# Designing a minibinder for a Pedobacter DUF600 protein

How can a small helical protein cover greasy side chains while also accommodating the charges beside them? That is the problem posed by this site on a DUF600 domain-containing protein from Pedobacter, where methionine, leucine and aromatic rings lie among aspartates and glutamates.

The target sequence, possibly one domain of the protein: MNKEQFEEETQNIFTRMVELAFEFVNRNTVDIDGIYIFVSLENGYFFNVYYKVNGHYTEINNINKYAEEQFDLSMDRMFDMLDLGTEDAEALKEVFEKYDEEVPKSVKLYYHPKTESFEAKLGYDALFTGDAEKTAGSVFDDWLNELSEK

The 64-residue starting binder: MFEDFDLEDLLGGEDSPELEEVLRRNPGFAARFAEFIRKNRDRMSREDLRYLLRQFFDFYKAQQ

Folding the sequences together gives this model.
Amino acid sequence: MNKEQFEEETQNIFTRMVELAFEFVNRNTVDIDGIYIFVSLENGYFFNVYYKVNGHYTEINNINKYAEEQFDLSMDRMFDMLDLGTEDAEALKEVFEKYDEEVPKSVKLYYHPKTESFEAKLGYDALFTGDAEKTAGSVFDDWLNELSEK
Amino acid sequence: MFEDFDLEDLLGGEDSPELEEVLRRNPGFAARFAEFIRKNRDRMSREDLRYLLRQFFDFYKAQQ
Repeated sequence: MNKEQFEEETQNIFTRMVELAFEFVNRNTVDIDGIYIFVSLENGYFFNVYYKVNGHYTEINNINKYAEEQFDLSMDRMFDMLDLGTEDAEALKEVFEKYDEEVPKSVKLYYHPKTESFEAKLGYDALFTGDAEKTAGSVFDDWLNELSEK
Repeated sequence: MFEDFDLEDLLGGEDSPELEEVLRRNPGFAARFAEFIRKNRDRMSREDLRYLLRQFFDFYKAQQ
């Protein structure tokens, strides 16, 4: 097993995911304080994003509420970001499998444009399997509250 | 067709009339929805696809 290649390939995919979300907001470093990406690999693939905009953690559809720049919230841009993000989630799982590494159930990416700082947190516990009232989407909804508590 | 009935079923009965109207008025957008579903139905749960479609609908409403 080549640990360096595994880490390089996973980091390349994390970078692509962050770039999708950053390009969506025109790489704005004035209004955008943070980019927070949730990936679920638990029983499928799920990719989605929150932003911190001028101190406010918020959903993608609300970024213009807090930003001075008014972003293009066209459906095509949203479709493209989530399509490509989902493809990256699938590619991520393939990298873990390629190197015979245990596939995480979830990945949370934290990027701060102003400082260019990055963190990835991998979770191995099931978040919704076996719970009829939970989905990747509902776990993503809950995460906004968790982000806001920090 | 199979894909058309999946979109209607995916949206849910009680919430689909408003979203159905939006999709009817915006056929290019509806085609993009259908393509997204077709691309992802074998790798995403029905409920998570429904979550994303509601998110897309919220995007549409934010532009109004």

All structures and binding outcomes here come from computation, and none has been measured. Each mutant is built on the incumbent, the best design so far, and compared with it.

## Mutant 1

Q: Binder loop residue R43 touches target Y45 and T86, bonds backbone to backbone with Y45, and forms a salt bridge with E90. What does R43->K do?

A: Predicted affinity rises, and this becomes the incumbent. Lysine keeps the backbone bond and salt bridge while settling against E90, and binder D48 gains a hydrogen bond to target T135. The shorter cation may fit beside E90 more comfortably.

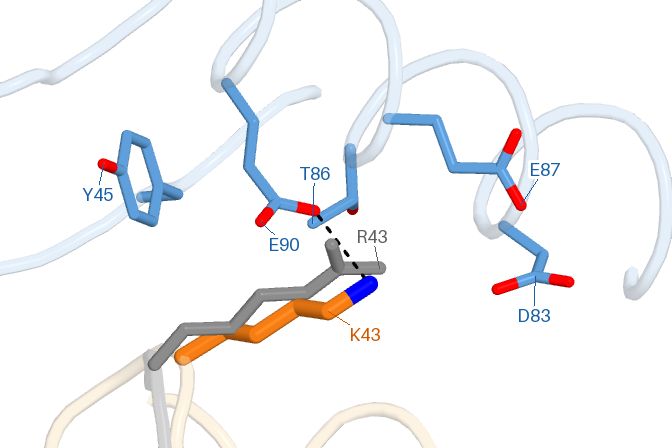
R43->K near target Y45, T86 and E90, with the old side chain gray, the new one orange and target residues blue. Throughout, dashed lines are the polar contacts of just the one model drawn; only those that persist from model to model count as bonds in the text.

## Mutant 2

Q: Binder F33 in helix 3 rests on target F79, K43 pairs with target E90, and Q55 in helix 4 hydrogen-bonds to target N48 and touches M78. How does F33->L + K43->R + Q55->M fare?

A: The combination is computed to be unfavorable. L33 still meets F79 and R43 resumes its earlier contacts, but M55 loses the hydrogen bond and only grazes the target. Undoing the lysine gain probably explains some of the loss.

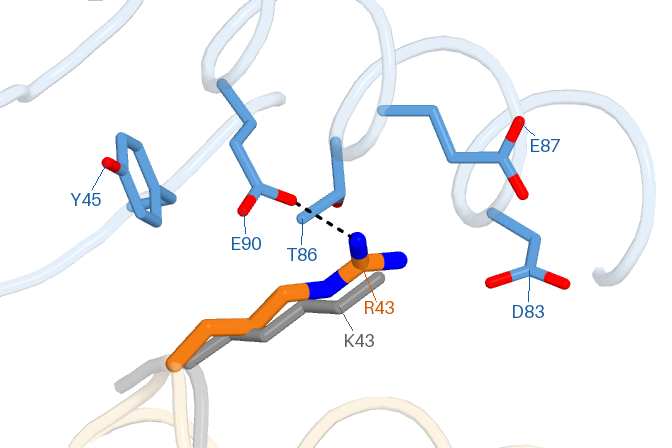
K43->R beside target Y45, T86 and E90.

## Mutant 3

Q: In helix 4, binder D48 touches target F46 and hydrogen-bonds to T135 and the backbone of A136 and G137. Binder Y51 lies against target F46, G137 and F140 and bonds to D141, while Q55 bonds to target N48. What follows from D48->I + Y51->H + Q55->M?

A: Predicted affinity falls sharply. All those hydrogen bonds disappear, and H51 no longer reaches F140 or D141. Isoleucine cannot accept bonds from backbone amides as aspartate does, so stripping this polar network is a likely cause, though no change is tested alone.

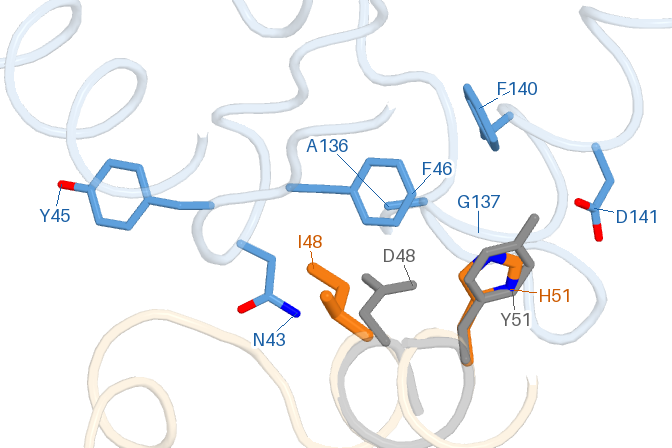
Y51->H and D48->I among target F46, A136, G137, F140 and D141.

## Mutant 4

Q: Binder F33 and F36 in helix 3 cover target F79, with F36 also touching L82 and D83. Binder Q55 bonds to target N48. What about F33->K + F36->W + Q55->R?

A: The modelled interface deteriorates. W36 adds a hydrogen bond to D83, and R55 turns to target E59 and N61, but K33 hardly reaches F79. Binder F56 and F59 also slip off target M75. The new polar links apparently fail to repay the disturbed hydrophobic packing.

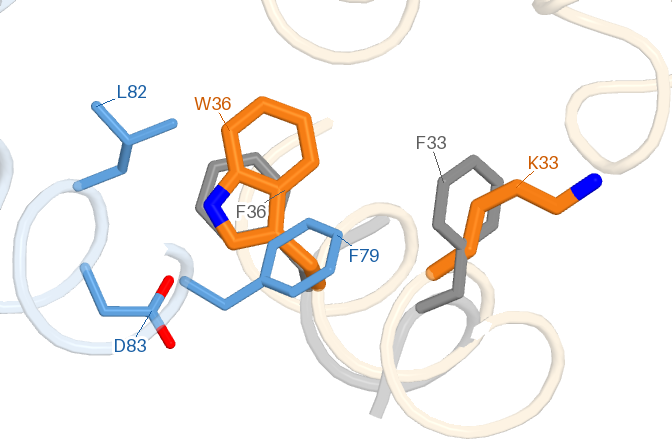
F36->W and F33->K by target F79, L82 and D83.

## Mutant 5

Q: Binder G28 in helix 3 makes no lasting contact with the target. What happens with G28->R?

A: The change is predicted to be tolerated, without gain, so the incumbent stays. Arginine forms a salt bridge with target D76. Such a pair at the rim may earn little because water already satisfies both charges.

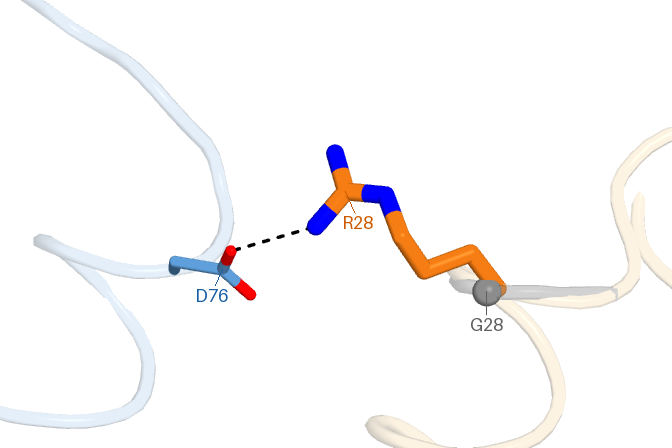
G28->R next to target D76.

## Mutant 6

Q: Binder F29 in helix 3 spans target M75 and F79, loop residue M44 brushes target Y45 and T86, and E47 in helix 4 touches target T135. How does F29->M + M44->L + E47->P compare?

A: Predicted affinity is lower. M29 keeps M75 but loses F79, and binder F59 loses M75. L44 remains marginal, and P47 still touches T135. Thinner hydrophobic cover is a plausible cause, although proline could also affect the helix.

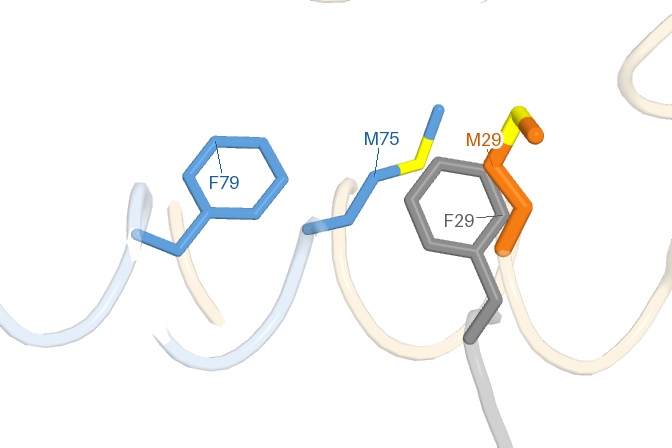
F29->M with target M75 and F79.

## Mutant 7

Q: Binder N40 in helix 3 hydrogen-bonds to target D83. What is the effect of N40->W?

A: Predicted affinity holds about level, and the change is not kept. Tryptophan preserves the bond and reaches target T86 and E87, while binder F36 loses target L82. The gain and loss may cancel.

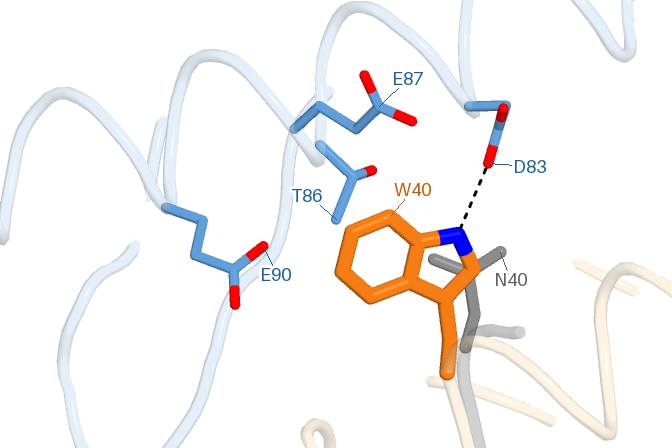
N40->W alongside target D83, T86 and E87.

## Mutant 8

Q: Binder Q63, at the end of helix 4, just skims target L73. What does Q63->N bring?

A: The result is computed to be neutral, leaving the incumbent in place. Asparagine sits more closely against L73, and binder R32 touches target D76. These peripheral contacts seem to count for little.

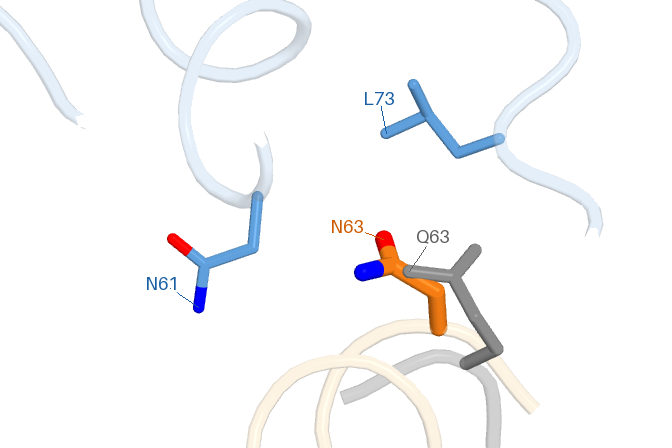
Q63->N near target N61 and L73.

## Mutant 9

Q: Binder L10 in helix 1 lies away from the target. In helix 4, Q55 meets target N48 and M78, and F56 touches target M75, M78, F79 and L82. What comes of L10->I + Q55->E + F56->L?

A: The set is predicted to be advantageous, and all three changes enter the incumbent. I10 stays out of contact, E55 keeps glutamine's partners, and L56 gives up only M75. Binder F59 gains target F24, while binder D48 loses its bond to T135. The smaller leucine may let the helix seat better, but no single change can be credited.

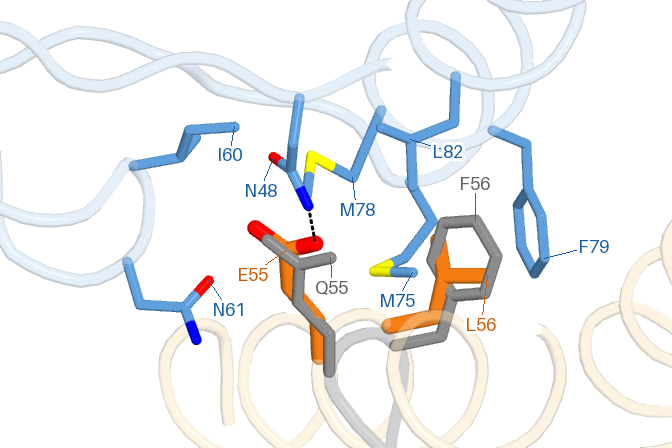
F56->L and Q55->E facing target N48, M75, M78, F79 and L82.

## Mutant 10

Q: Binder R32 in helix 3 lies along target F79 and forms salt bridges with D80 and D83. How does R32->F perform?

A: The change is predicted to be damaging. The ring touches target M75, D76 and F79, but the salt bridges vanish and binder F29 and F33 lose F79. Arginine probably suits this boundary because its stem covers a greasy surface while its tip meets acids.

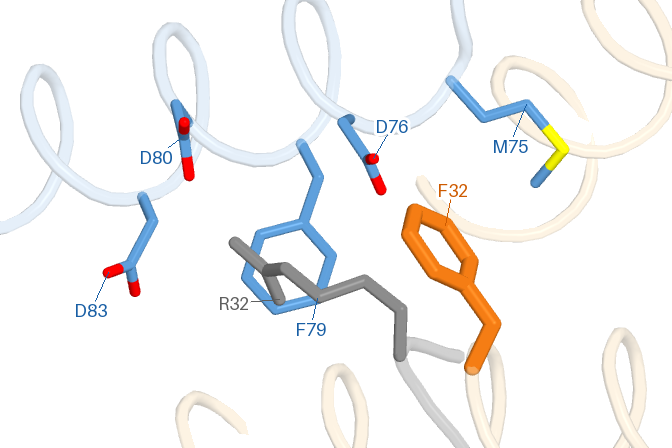
R32->F amid target M75, D76, F79, D80 and D83.

## Mutant 11

Q: Binder L23 in helix 2 and G28 in helix 3 stand clear of the target, while L52 in helix 4 touches target F46. What results from L23->A + G28->R + L52->Q?

A: Predicted affinity barely moves, and none is adopted. A23 remains distant, R28 pairs with target D76, and Q52 bonds to target N48 and the F47 backbone. Binder E55 loses N48 and M78 and sits near the like charge of target E59, possibly offsetting those gains.

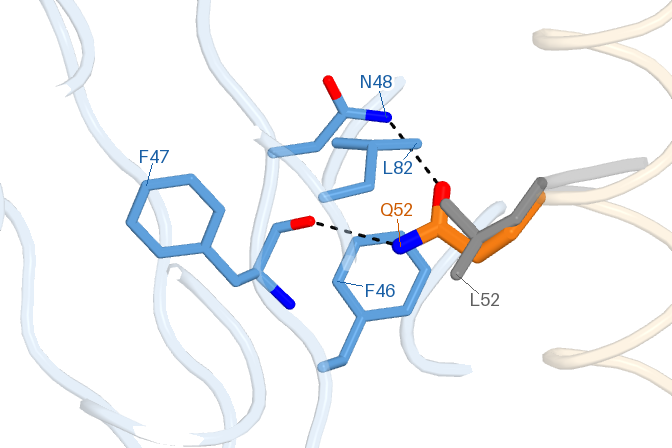
L52->Q beside target F46, F47 and N48.

## Mutant 12

Q: Binder N40 still bonds to target D83. What does N40->W do in the present incumbent?

A: It is computed to be neutral and is left out. Tryptophan keeps the bond and spreads over target T86, E87 and E90, but binder R32 trades target D83 for D76 and binder F59 loses target F24. The bulk seems to rearrange contacts without net benefit.

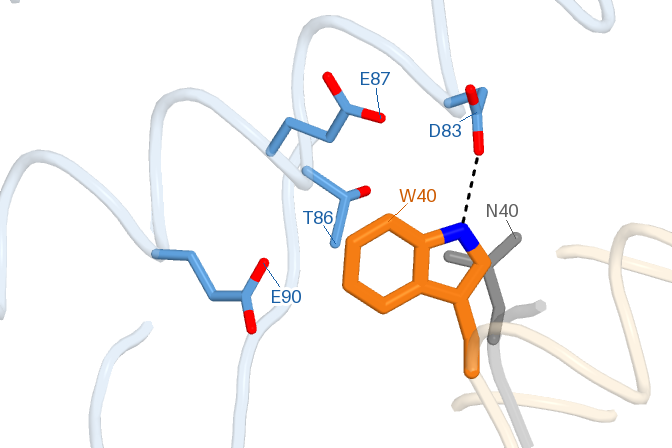
N40->W against target D83, T86, E87 and E90.

## Mutant 13

Q: Binder Q63 still only grazes target L73. How does Q63->N fare on this background?

A: The modelled interface is about as good as before, so glutamine stays. N63 touches L73 and hydrogen-bonds to target N61, while binder F59 loses target F24 and M75. A better fit at the tip may come at its neighbor's expense.

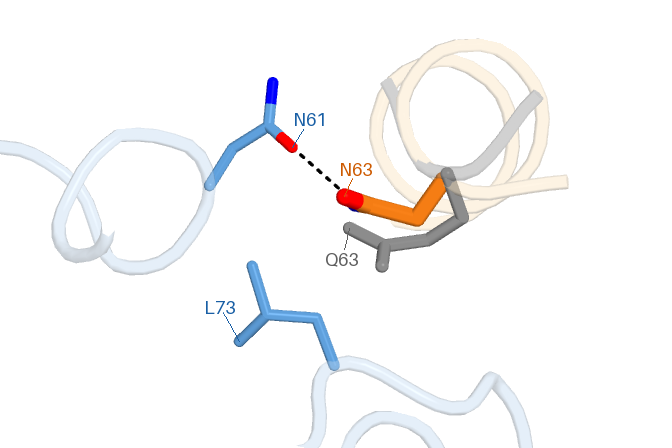
Q63->N with target N61 and L73.

## Mutant 14

Q: Binder F36 covers target F79, L82 and D83, and M44 brushes target Y45 and T86. Binder F59 in helix 4 nestles among target F24, I60, N61, L73, M75 and M78. What follows from F36->L + M44->F + F59->L?

A: The combination is predicted to be severely damaging. The binder cannot be placed reliably, so no new contacts can be trusted. Shrinking two interface rings together may remove too much packing, though the added bulk at 44 could contribute.

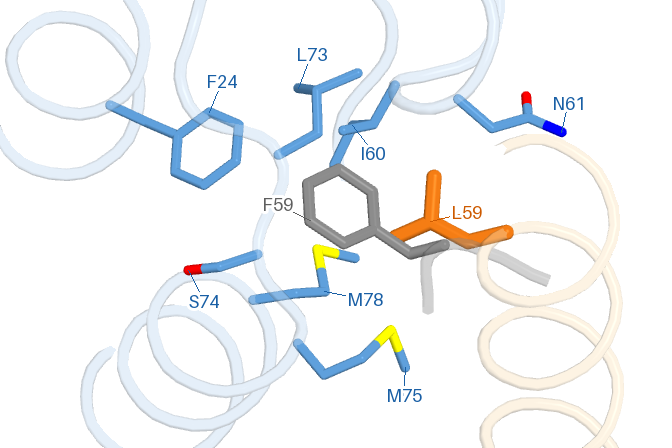
F59->L at the site formed by target F24, I60, N61, L73, M75 and M78.

## Mutant 15

Q: Binder F59 occupies the largely hydrophobic pocket that includes target F24 and I60. What does F59->K do alone?

A: Predicted affinity falls. Lysine still touches target N61, L73, M75 and M78 but misses F24 and I60. Its narrow chain probably fills the pocket poorly and brings a charge into greasy surroundings.

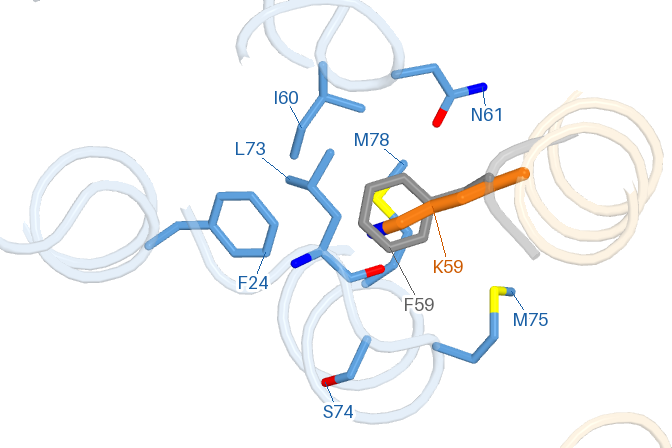
F59->K among target F24, I60, N61, L73, M75 and M78.

## Mutant 16

Q: Binder K39 in helix 3 touches target D83 and forms a salt bridge with E87. What is the effect of K39->V?

A: The change is predicted to be tolerated, but offers no gain and is not kept. Valine loses the bridge and scarcely reaches D83, suggesting that this charge pair contributes little.

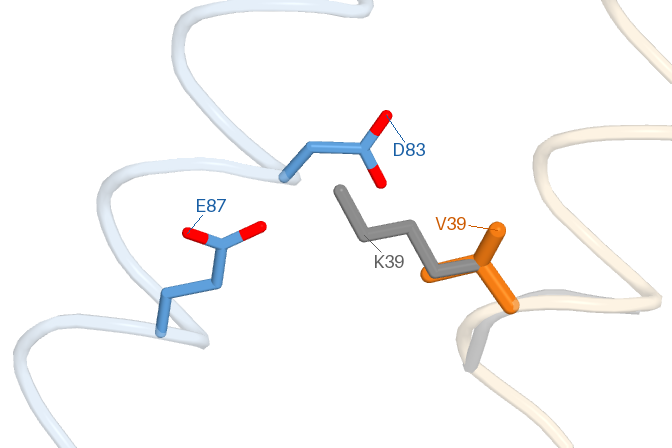
K39->V near target D83 and E87.

## Mutant 17

Q: Binder E47 touches target T135, Y51 covers target F46, G137 and F140 and bonds to D141, and F59 fills the pocket by target F24. How does E47->D + Y51->A + F59->M compare?

A: Predicted affinity is far lower. D47 draws back from T135, A51 loses hold of the target, and M59 retains only N61, L73 and M78. Removing the tyrosine is a strong suspect, since mutant 3 also replaces it, but neither mutant isolates it.

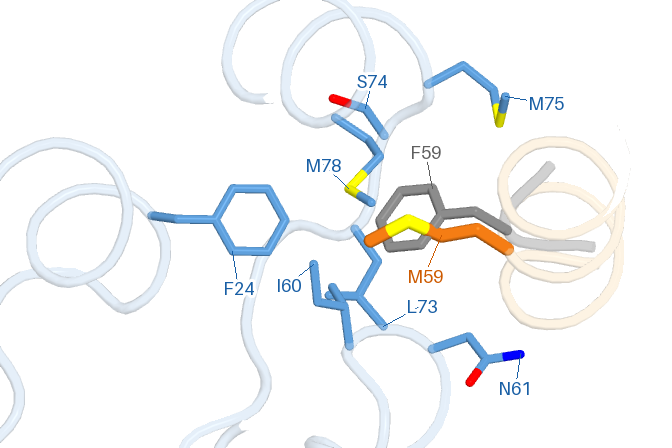
F59->M by target F24, I60, N61, L73, M75 and M78.

## Mutant 18

Q: Binder D58 in helix 4 lightly brushes target N61. What happens with D58->E?

A: Predicted affinity is essentially unchanged, and aspartate stays. Glutamate is just as loosely engaged with N61, so the extra length apparently finds nothing useful.

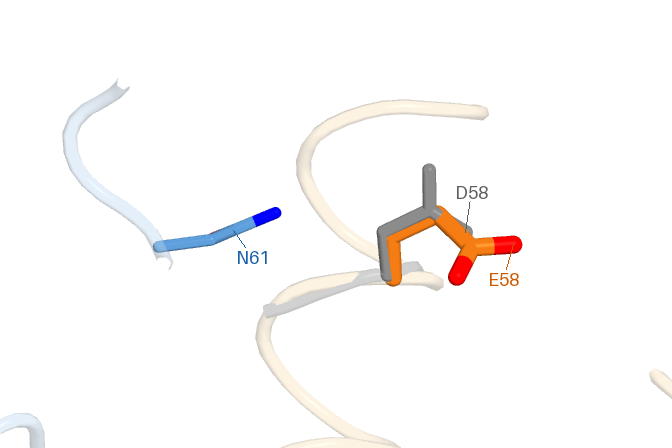
D58->E beside target N61.

## Mutant 19

Q: Binder E55 meets target N48 and M78, F59 sits in its pocket, and Q63 skims target L73. What comes of E55->Y + F59->M + Q63->M?

A: The set is computed to be neutral, and the incumbent stands. Y55 leans on N48 without the hydrogen bond, M59 touches target I60, N61, M75 and M78, and M63 covers L73 and M75. The neighbors may compensate for the lost ring. Methionine at 59 is therefore unlikely to explain mutant 17 by itself.

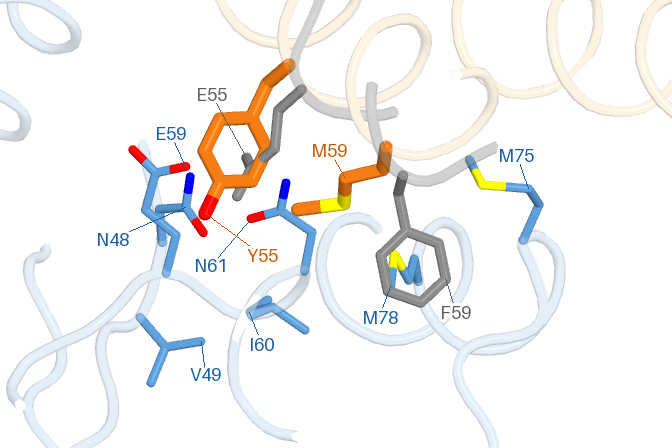
F59->M and E55->Y around target N48, I60, N61, M75 and M78.

## The resulting design

The best design is mutant 9, carrying L10->I + R43->K + Q55->E + F56->L. Its predicted affinity is far higher than the starting binder's, and its interface is modelled with confidence.

Its sequence: MFEDFDLEDILGGEDSPELEEVLRRNPGFAARFAEFIRKNRDKMSREDLRYLLRELFDFYKAQQ

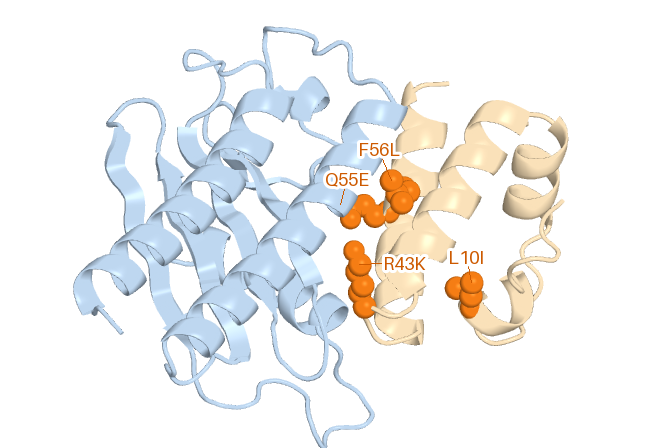
The whole final complex, with the target pale blue, the binder pale orange and side chains that differ from the start as orange spheres.

## What this target wants

The predictions favor hydrophobic cover over target M75, M78, F79 and L82, supplied by binder F29, F33, F36 and L56. Binder 59 suits phenylalanine, with methionine tolerated alongside changes at 55 and 63. Along the acidic border, they favor arginine at binder 32 for target D80 and D83, and lysine over arginine at binder 43 for target E90.

On the other flank, they favor keeping binder D48 to accept hydrogen bonds from the target backbone at A136 and G137, and binder Y51 to cover target F46 and F140 and bond to D141. Glutamate at binder 55 suits target N48, though its bond appears dispensable. These preferences rest on combined changes.

The predictions argue against a ring at binder 32, lysine at 59, shrinking the rings at 36 and 59 together, and combinations that remove Y51. Added contacts at binder 28, 40 and 63 bring no computed gain, and the salt bridge at 39 can go at little predicted cost.